Client: How does the starting antibody Fv sit on its target, 50S ribosomal protein L29 from a Xanthomonadales bacterium?

Target: MKNNVNDAIGRIKQRVNVLQERKEIQKKIRFLQRSMVQVSLGAHPDRPELYKSLRRSLEKARQQLLENKNNNVALRS

Starting design: VH: EVQLQQSGAELVKPGSSVKISCKTSGDTFTDYAMNWVKQSHGKSLEWIGNIYPGNGYIRYNQKFKGKATLTVDKSSSTAYIQLNSLTSEDSAVYYCARWGYDYSSGDWTLKQYWGQGTTLTVSS VL: DIVMTQSPASLSASVGDTVTITCRASEFESYDVTWYQQKQGGSPQLLVYAEDLLADAVPSRFSGSGSGTQFSLKINRLQPEDFGTYYCQHLNVEPFAFGGGTKLEIK

Predicted complex (target, then binder):
């Protein structure tokens, strides 16, 4: 009886953590998107390398988001 | 409020040159690059290039190198495009456009300002 | 140079419809796509930047999305004021090429 309540509480806490992490990843993605536009429009002397670096960071952040969504699915399973 | 006011329509002969102006009012001229865009017959848009008034950096679309020259006059907050050796293929509407960021609450929003366009007609 | 192939070239729809306009970039994974609306007699106006971020004061019935080299602009609950021509543009590297445009006509 009491183990069922503790298991339910643990599942809720894990889901809250995944959703909070997702929110942070999404914020990072928006920041990177805006930074890429700013670099593309600016007169930055190393713009091609900076743009390329931001693009890699954006790809990594999008992969982290996919993994976060997959972790949420695994917790349900 | 930022406004971009372009010079008036031009009717010119082949082989001549023209200089189109774009005056900025309402905000600082040096913060953002001025872009130039060609629109042929009210359809296709082509990016010509941009100039950053703060440090004078210029980018050209390779297609327009030799055809277009971008300049600025900081004292009058005015950007210019000069088009040389004009042919009928240069007949189009030419726009200036500027980007800017508004950061007021920790999130950035992108703003964009366009001139009204300048119609260039190259005719015998 | 990156080429933006926009489709369809023209589209007719009724008020209240949902429509989708697409652009395909010629190179892998272009993330820096903008969308513009141009009404007859006017200058282009920014709708969407960075693939899916709405410009200031743009109604939420407009949305952008993308996957790989394909990008879309979606307009829900089409209004009479939405007719005009729509353009995509990439801001990845010079030259910052536009798509060929989509003329949206309201039935």
């Amino acid at each position: 009886m009491k183990n069922n309540v503790n298991d339910a509480i643990g599942r809720i806490k894990q889901r809250v953590n995944v959703l909070q992490e997702r929110k942070e990843i999404q914020k990072k993605i928006r920041f990177l998107q805006r930074s890429m536009v700013q670099v593309s429009l600016g007169a930055h002397p190393d713009r091609p390398e900076l743009y390329k670096s931001l693009r890699r960071s954006l790809e990594k952040a999008r992969q982290q988001l996919l993994e976060n969504k997959n972790n949420n699915v695994a917790l349900r399973s | 409020e930022v406004q971009l006011q372009q010079s008036g329509a031009e009717l010119v002969k082949p082989g001549s040159s023209v200089k189109i102006s774009c005056k900025t009012s309402g905000d600082t001229f040096t913060d953002y690059a001025m872009n130039w865009v060609k629109q042929s017959h009210g359809k296709s848009l082509e990016w010509i290039g941009n100039i950053y008034p703060g440090n004078g950096y210029i980018r050209y679309n390779q297609k327009f190198k030799g055809k277009a020259t971008l300049t600025v006059d900081k004292s009058s907050s005015t950007a210019y495009i000069q088009l040389n050796s004009l042919t009928s293929e240069d007949s189009a509407v030419y726009y200036c456009a500027r980007w800017g960021y508004d950061y007021s609450s920790g999130d950035w929003t992108l703003k964009q300002y366009w001139g009204q366009g300048t119609t260039l007609t190259v005719s015998s | 140079d990156i080429v933006m192939t926009q489709s369809p070239a023209s589209l007719s729809a009724s008020v209240g419809d949902t429509v989708t306009i697409t652009c395909r970039a010629s190179e892998f994974e272009s993330y820096d796509v903008t969308w513009y609306q141009q009404k007859q007699g006017g200058s282009p106006q920014l709708l969407v930047y960075a693939e899916d971020l709405l410009a200031d004061a743009v109604p939420s019935r407009f949305s952008g999305s993308g996957s790989g080299t394909q990008f879309s602009l979606k307009i829900n609950r089409l209004q009479p004021e939405d007719f005009g021509t729509y353009y995509c543009q990439h801001l990845n590297v010079e030259p910052f090429a536009f798509g060929g445009g989509t003329k949206l006509e309201i039935k």

Consultant: No design here has been made or tested; structures and binding effects alike are predictions. Numbering is sequential along each chain; binder residues carry VH or VL, and the rest are the target's. The site is mostly helical and rich in arginine. VH CDR-H3 covers R34, V37, Q38 and L41, while the VL loops reach from R30 to R62.

Client: VH W99 packs on L41, VH Y101 hydrogen-bonds to Q38's backbone, and VH W108 lies against R34. Do VH W99Y, Y101I and W108L improve binding, or are they a liability?

Consultant: Neither; they are predicted to be neutral, so the parent stays. The tyrosine keeps L41, but the smaller isoleucine and leucine only graze their partners. New hydrogen bonds to L41's backbone may offset lost contacts with R34 and R55.

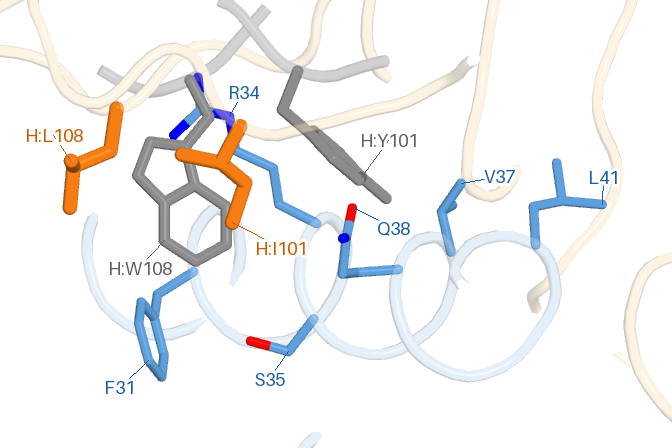
VH W108L and Y101I near R34 and Q38, with old side chains gray, new ones orange and target residues blue. The close-ups each come from a single predicted structure, whose polar contacts are dashed; the text goes by what most predictions agree on, which may be fewer bonds.

Client: VL D32 touches V37 and S40, VL L53 packs on R30, Q33 and R34, and VL V93 has no steady partner. Do VL D32N, L53F and V93Y favour or disfavour binding?

Consultant: They strongly favour predicted binding, and this becomes the parent. The asparagine keeps V37 but loses the S40 hydrogen bond, the phenylalanine keeps all three partners, and the tyrosine makes no steady contact. A flat ring may suit those long side chains, though no mutation can be credited alone.

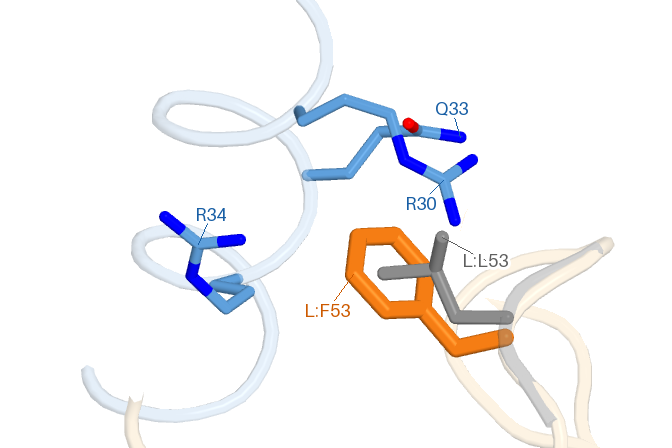
VL L53F beside R30, Q33 and R34.

Client: VH Y57 rests on A43, VL E29 on R55 and E59, and VL E51 pairs with R62. Could VH Y57H with VL E29L and E51K give a tighter hold?

Consultant: No, a much looser predicted hold, with no reliable placement. Lysine would probably turn attraction to R62 into repulsion.

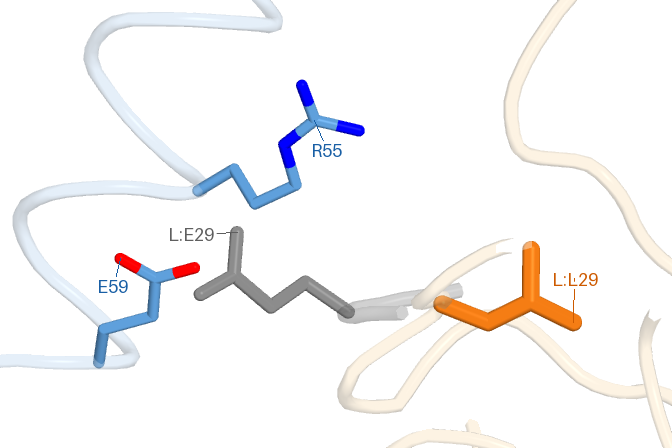
VL E29L near R55 and E59, overlaid on the parent's pose.

Client: VH Y52 packs on A43, while VH R59 and Y103 hydrogen-bond to S40's backbone and Q38, respectively. Is VH Y52T, R59K and Y103F a tighter or looser binder than the parent?

Consultant: Far looser in the model, and its position is uncertain. Phenylalanine lacks the hydroxyl for Q38, and lysine may not reproduce arginine's bond.

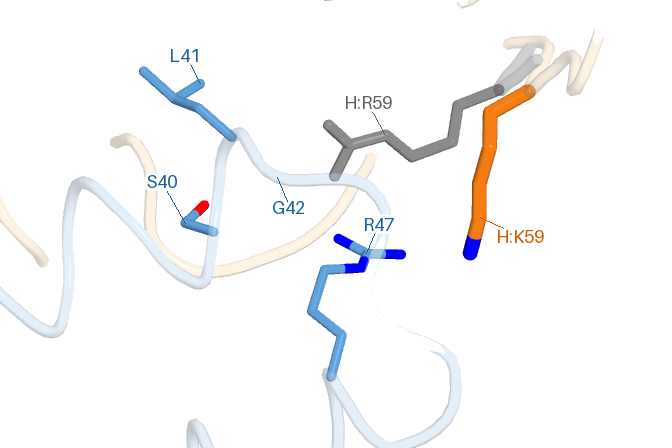
VH R59K near S40 and R47, overlaid on the parent's pose.

Client: VH L110 packs on V37, which framework VL Y49 brushes, and VL E29 meets R55 and E59. Are VH L110H with VL E29P and Y49L likely to strengthen binding?

Consultant: No, they are expected to weaken it greatly, and no clear pose emerges. Histidine may be too polar for V37, and proline could distort CDR-L1.

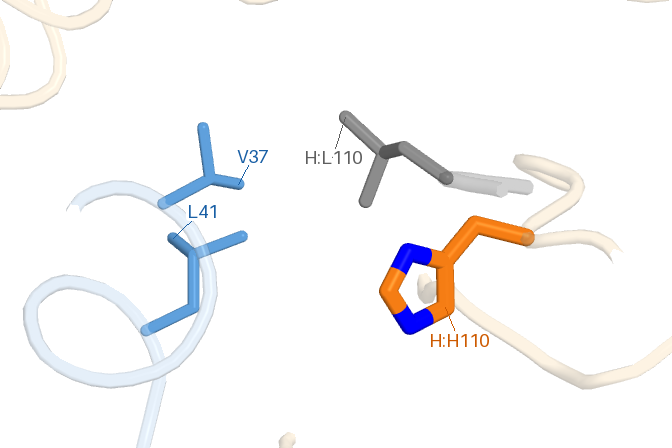
VH L110H near V37 and L41, overlaid on the parent's pose.

Client: VH W99, Y103 and L110 contact L41, Q38 and V37, respectively. Are VH W99E, Y103L and L110R an improvement or a liability?

Consultant: A severe predicted liability, without a dependable pose. Burying charges against nonpolar V37 and L41 is probably costly.

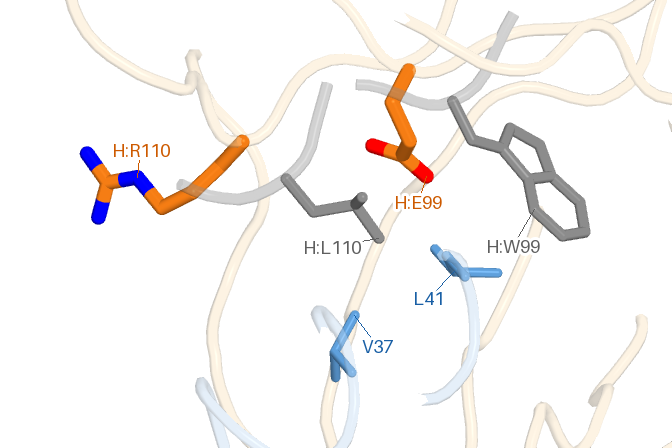
VH W99E and L110R near V37 and L41, overlaid on the parent's pose.

Client: VH Y52 and Y57 rest on A43; VL L91 packs on L41, and its backbone bonds to S40. Do VH Y52I and Y57S with VL L91R favour binding?

Consultant: They heavily disfavour predicted binding, leaving the placement unresolved. Removing both rings and putting a charge beside L41 could each contribute.

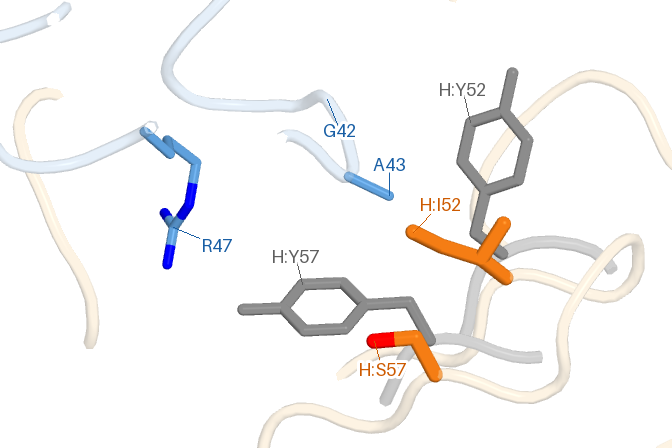
VH Y52I and Y57S near A43 and R47, overlaid on the parent's pose.

Client: VH W99 and VL L91 share L41, and VH W108 covers R34 and V37. Could VH W99M and W108E with VL L91T tighten the hold?

Consultant: No, the computed hold is far looser and the pose unreliable. Glutamate might pair with R34, but all three mutations shed nonpolar surface.

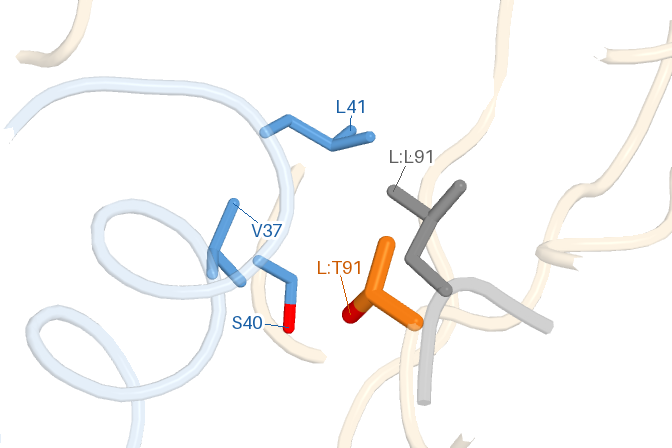
VL L91T near V37, S40 and L41.

Client: VH W99 meets L41, VL D52 bonds to R30 and Q33, and VL F96 skims S40 and L41. Is VH W99I with VL D52N and F96A tighter or looser?

Consultant: Much looser by prediction, with no settled fit. Asparagine cannot keep the R30 salt bridge, and the smaller side chains may leave gaps around L41.

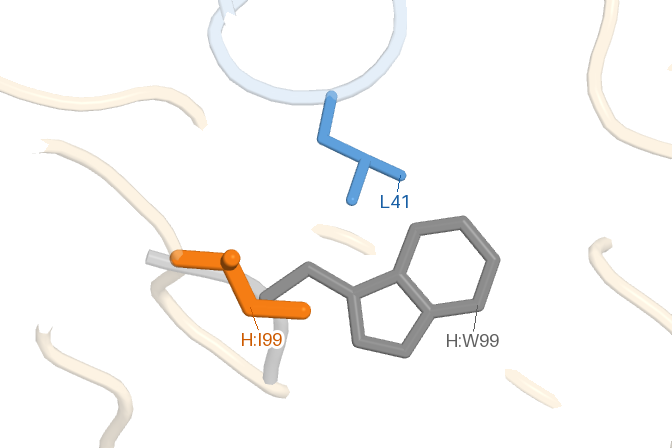
VH W99I beside L41.

Client: VL A50 sits against Q33, VL F53 spans R30 to R34, and VL L91 meets S40 and L41. Are VL A50R, F53L and L91F likely to strengthen binding?

Consultant: No, the model has it weakening sharply and finds no trustworthy pose. Arginine and phenylalanine may crowd their sites, with the former also adding positive charge near target arginines.

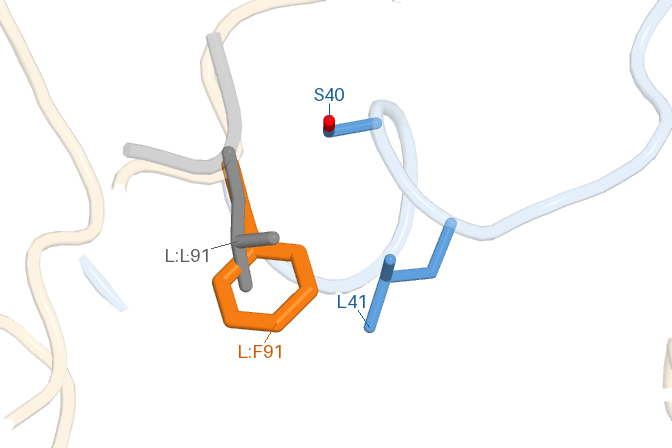
VL L91F near S40 and L41, overlaid on the parent's pose.

Client: VH W99 touches L41, VL Y31 spans M36, R55, L58, E59 and R62, and VL E51 pairs with R62. Do VH W99F with VL Y31L and E51Y help or hurt?

Consultant: They hurt predicted binding badly, and the docking is uncertain. Losing the R62 salt bridge is one plausible cause.

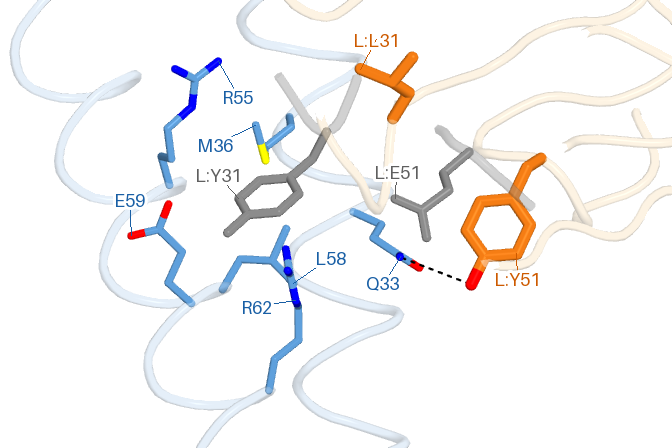
VL Y31L and E51Y near M36, R55 and R62.

Client: VH W99 packs on L41, VL Y31 has that broad footprint, and VL P95 has no steady contact. Do VH W99Y with VL Y31R and P95T favour or disfavour binding?

Consultant: They favour it in the model, making this the parent. The tyrosine keeps L41, the threonine has no steady partner, and the arginine packs only on like-charged R62, which hardly explains a gain. New hydrogen bonds from VH Y57 to R47 and VL E29 to Y51 may contribute.

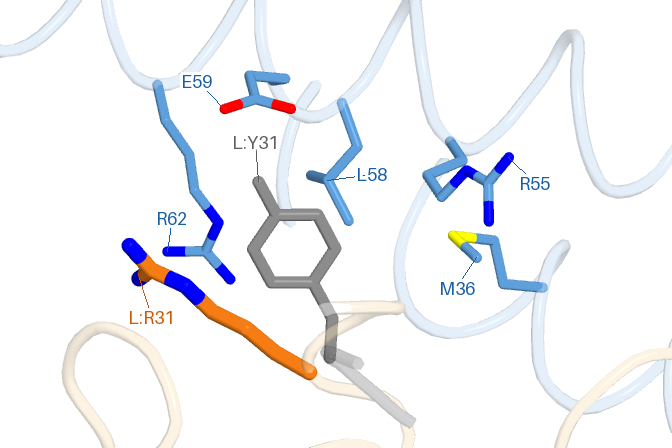
VL Y31R near R55, E59 and R62.

Client: VH N55 grazes A43, VH Y101 packs on Q38 and L41, and VH W108 on R34, V37 and Q38. Could VH N55D, Y101I and W108Y give a tighter hold?

Consultant: No, a far looser one is predicted. The aspartate still grazes A43, the isoleucine keeps only Q38, and the tyrosine scarcely reaches R34. VH D107 loses its R34 salt bridge too. Similar losses accompany the earlier neutral variant, so compensating contacts may be missing here.

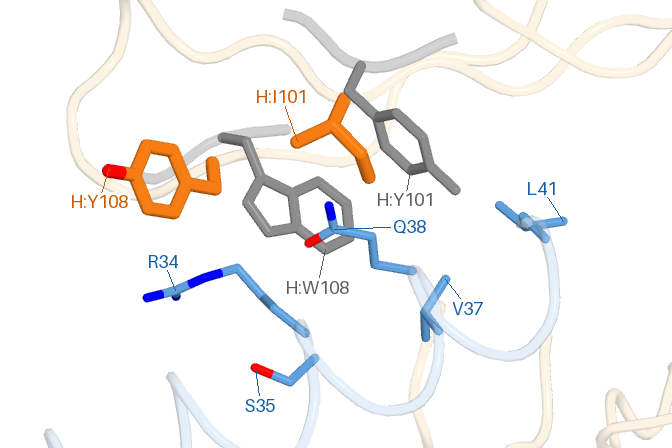
VH W108Y and Y101I near R34, V37 and Q38.

Client: VH Y52 rests on A43, VH Y101 on Q38 and L41, and VL D52 bonds to R30 and Q33. Is VH Y52M and Y101M with VL D52I tighter or looser?

Consultant: Far looser, as modelled. VH M52 loses A43, VH M101 trades L41 for R34 and V37, and VL I52 merely brushes Q33. The extra packing apparently cannot replace the R30 salt bridge and lost hydrogen bonds to Q38 and R47.

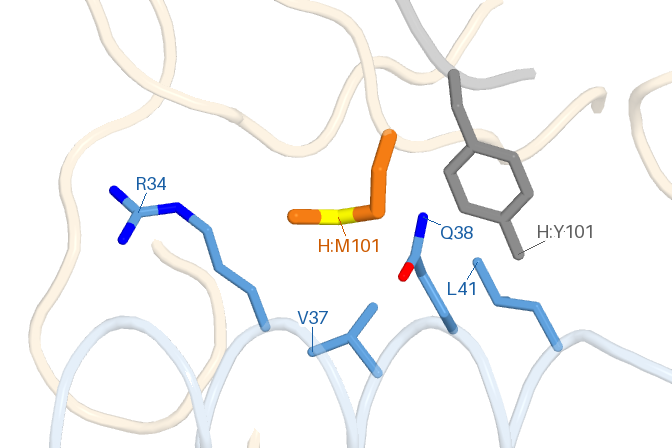
VH Y101M among R34, V37, Q38 and L41.

Client: VH Y52 touches A43, VL N32 now hydrogen-bonds to S40, and VL A50's backbone bonds to Q33. Are VH Y52V with VL N32S and A50P likely to strengthen binding?

Consultant: No, a steep drop is predicted, with no credible pose. The shorter side chains may fall short of their partners, and proline may disturb the backbone facing Q33.

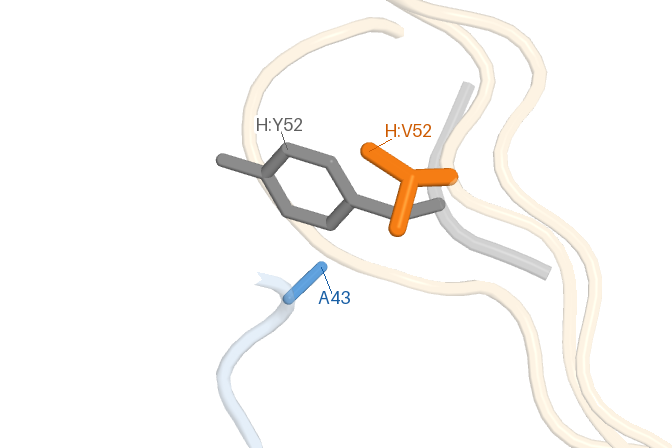
VH Y52V beside A43, overlaid on the parent's pose.

Client: VH Y52 and Y57 cover A43, the latter also bonding to R47, and VL E29 bonds to Y51 and R55. Are VH Y52V and Y57F with VL E29V an improvement or a liability?

Consultant: A major predicted liability, and the binding position is unclear. Losing the hydroxyl for R47 and the carboxylate for R55 probably contributes.

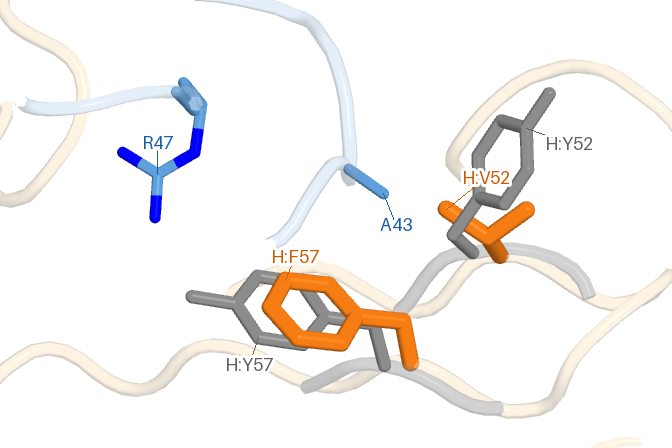
VH Y52V and Y57F near A43 and R47, overlaid on the parent's pose.

Client: VH Y57 engages A43 and R47, VH L110 now just brushes V37 and L41, and VL F53 covers R30, Q33 and R34. Do VH Y57N and L110I with VL F53L favour binding?

Consultant: They disfavour predicted binding. The isoleucine packs on V37, but the asparagine hardly reaches R47, the leucine loses R34, and VL D52's salt bridge goes. Those losses seem to outweigh a new bond from VL Y49 to R34.

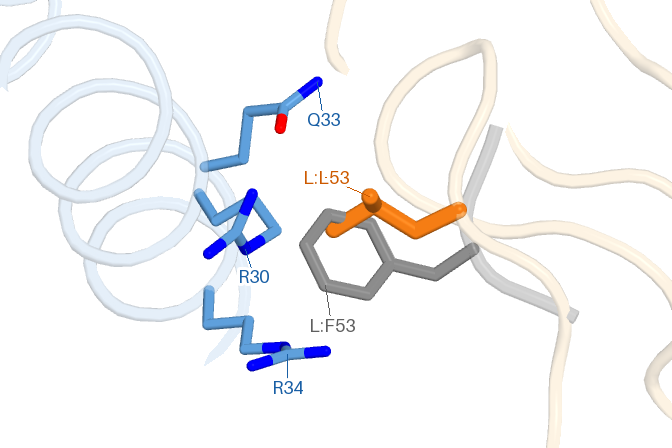
VL F53L beside R30, Q33 and R34.

Client: Which design is best overall?

Consultant: The one carrying VH W99Y and VL Y31R, D32N, L53F, V93Y and P95T. Its predicted binding far exceeds the start's, with a moderately confident interface in which VL Y93 now packs on P48, Y51 and K52.

Final design: VH: EVQLQQSGAELVKPGSSVKISCKTSGDTFTDYAMNWVKQSHGKSLEWIGNIYPGNGYIRYNQKFKGKATLTVDKSSSTAYIQLNSLTSEDSAVYYCARYGYDYSSGDWTLKQYWGQGTTLTVSS VL: DIVMTQSPASLSASVGDTVTITCRASEFESRNVTWYQQKQGGSPQLLVYAEDFLADAVPSRFSGSGSGTQFSLKINRLQPEDFGTYYCQHLNYETFAFGGGTKLEIK

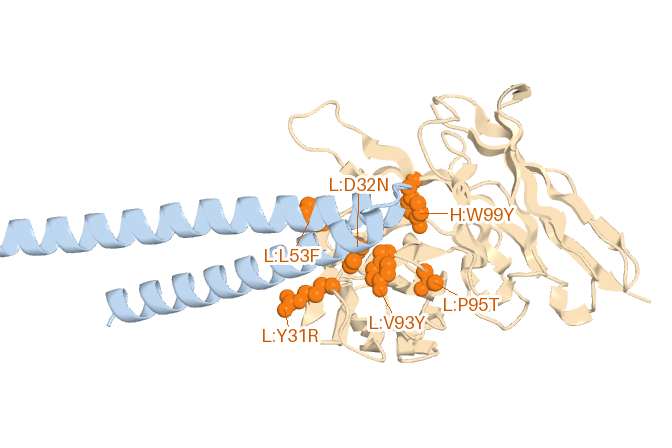
The final complex, with the target pale blue, the binder pale orange and mutated side chains as orange spheres.

Client: What does this target want from a binder?

Consultant: The predictions favour aromatic cover from Q33 to L41, supplied by VH Y99, Y101 and W108 and VL F53, with VH Y52 and Y57 over A43. Acidic side chains suit the surrounding arginines: VL D52 for R30, VH D107 for R34, VL E29 for R55 and VL E51 for R62. Hydrogen bonds come from VH Y103 to Q38, VL N32 to S40 and VH Y57 to R47. With mutations grouped, individual roles remain inferences, but the predictions argue against removing those acids, shrinking several rings together, or placing charges against V37 and L41.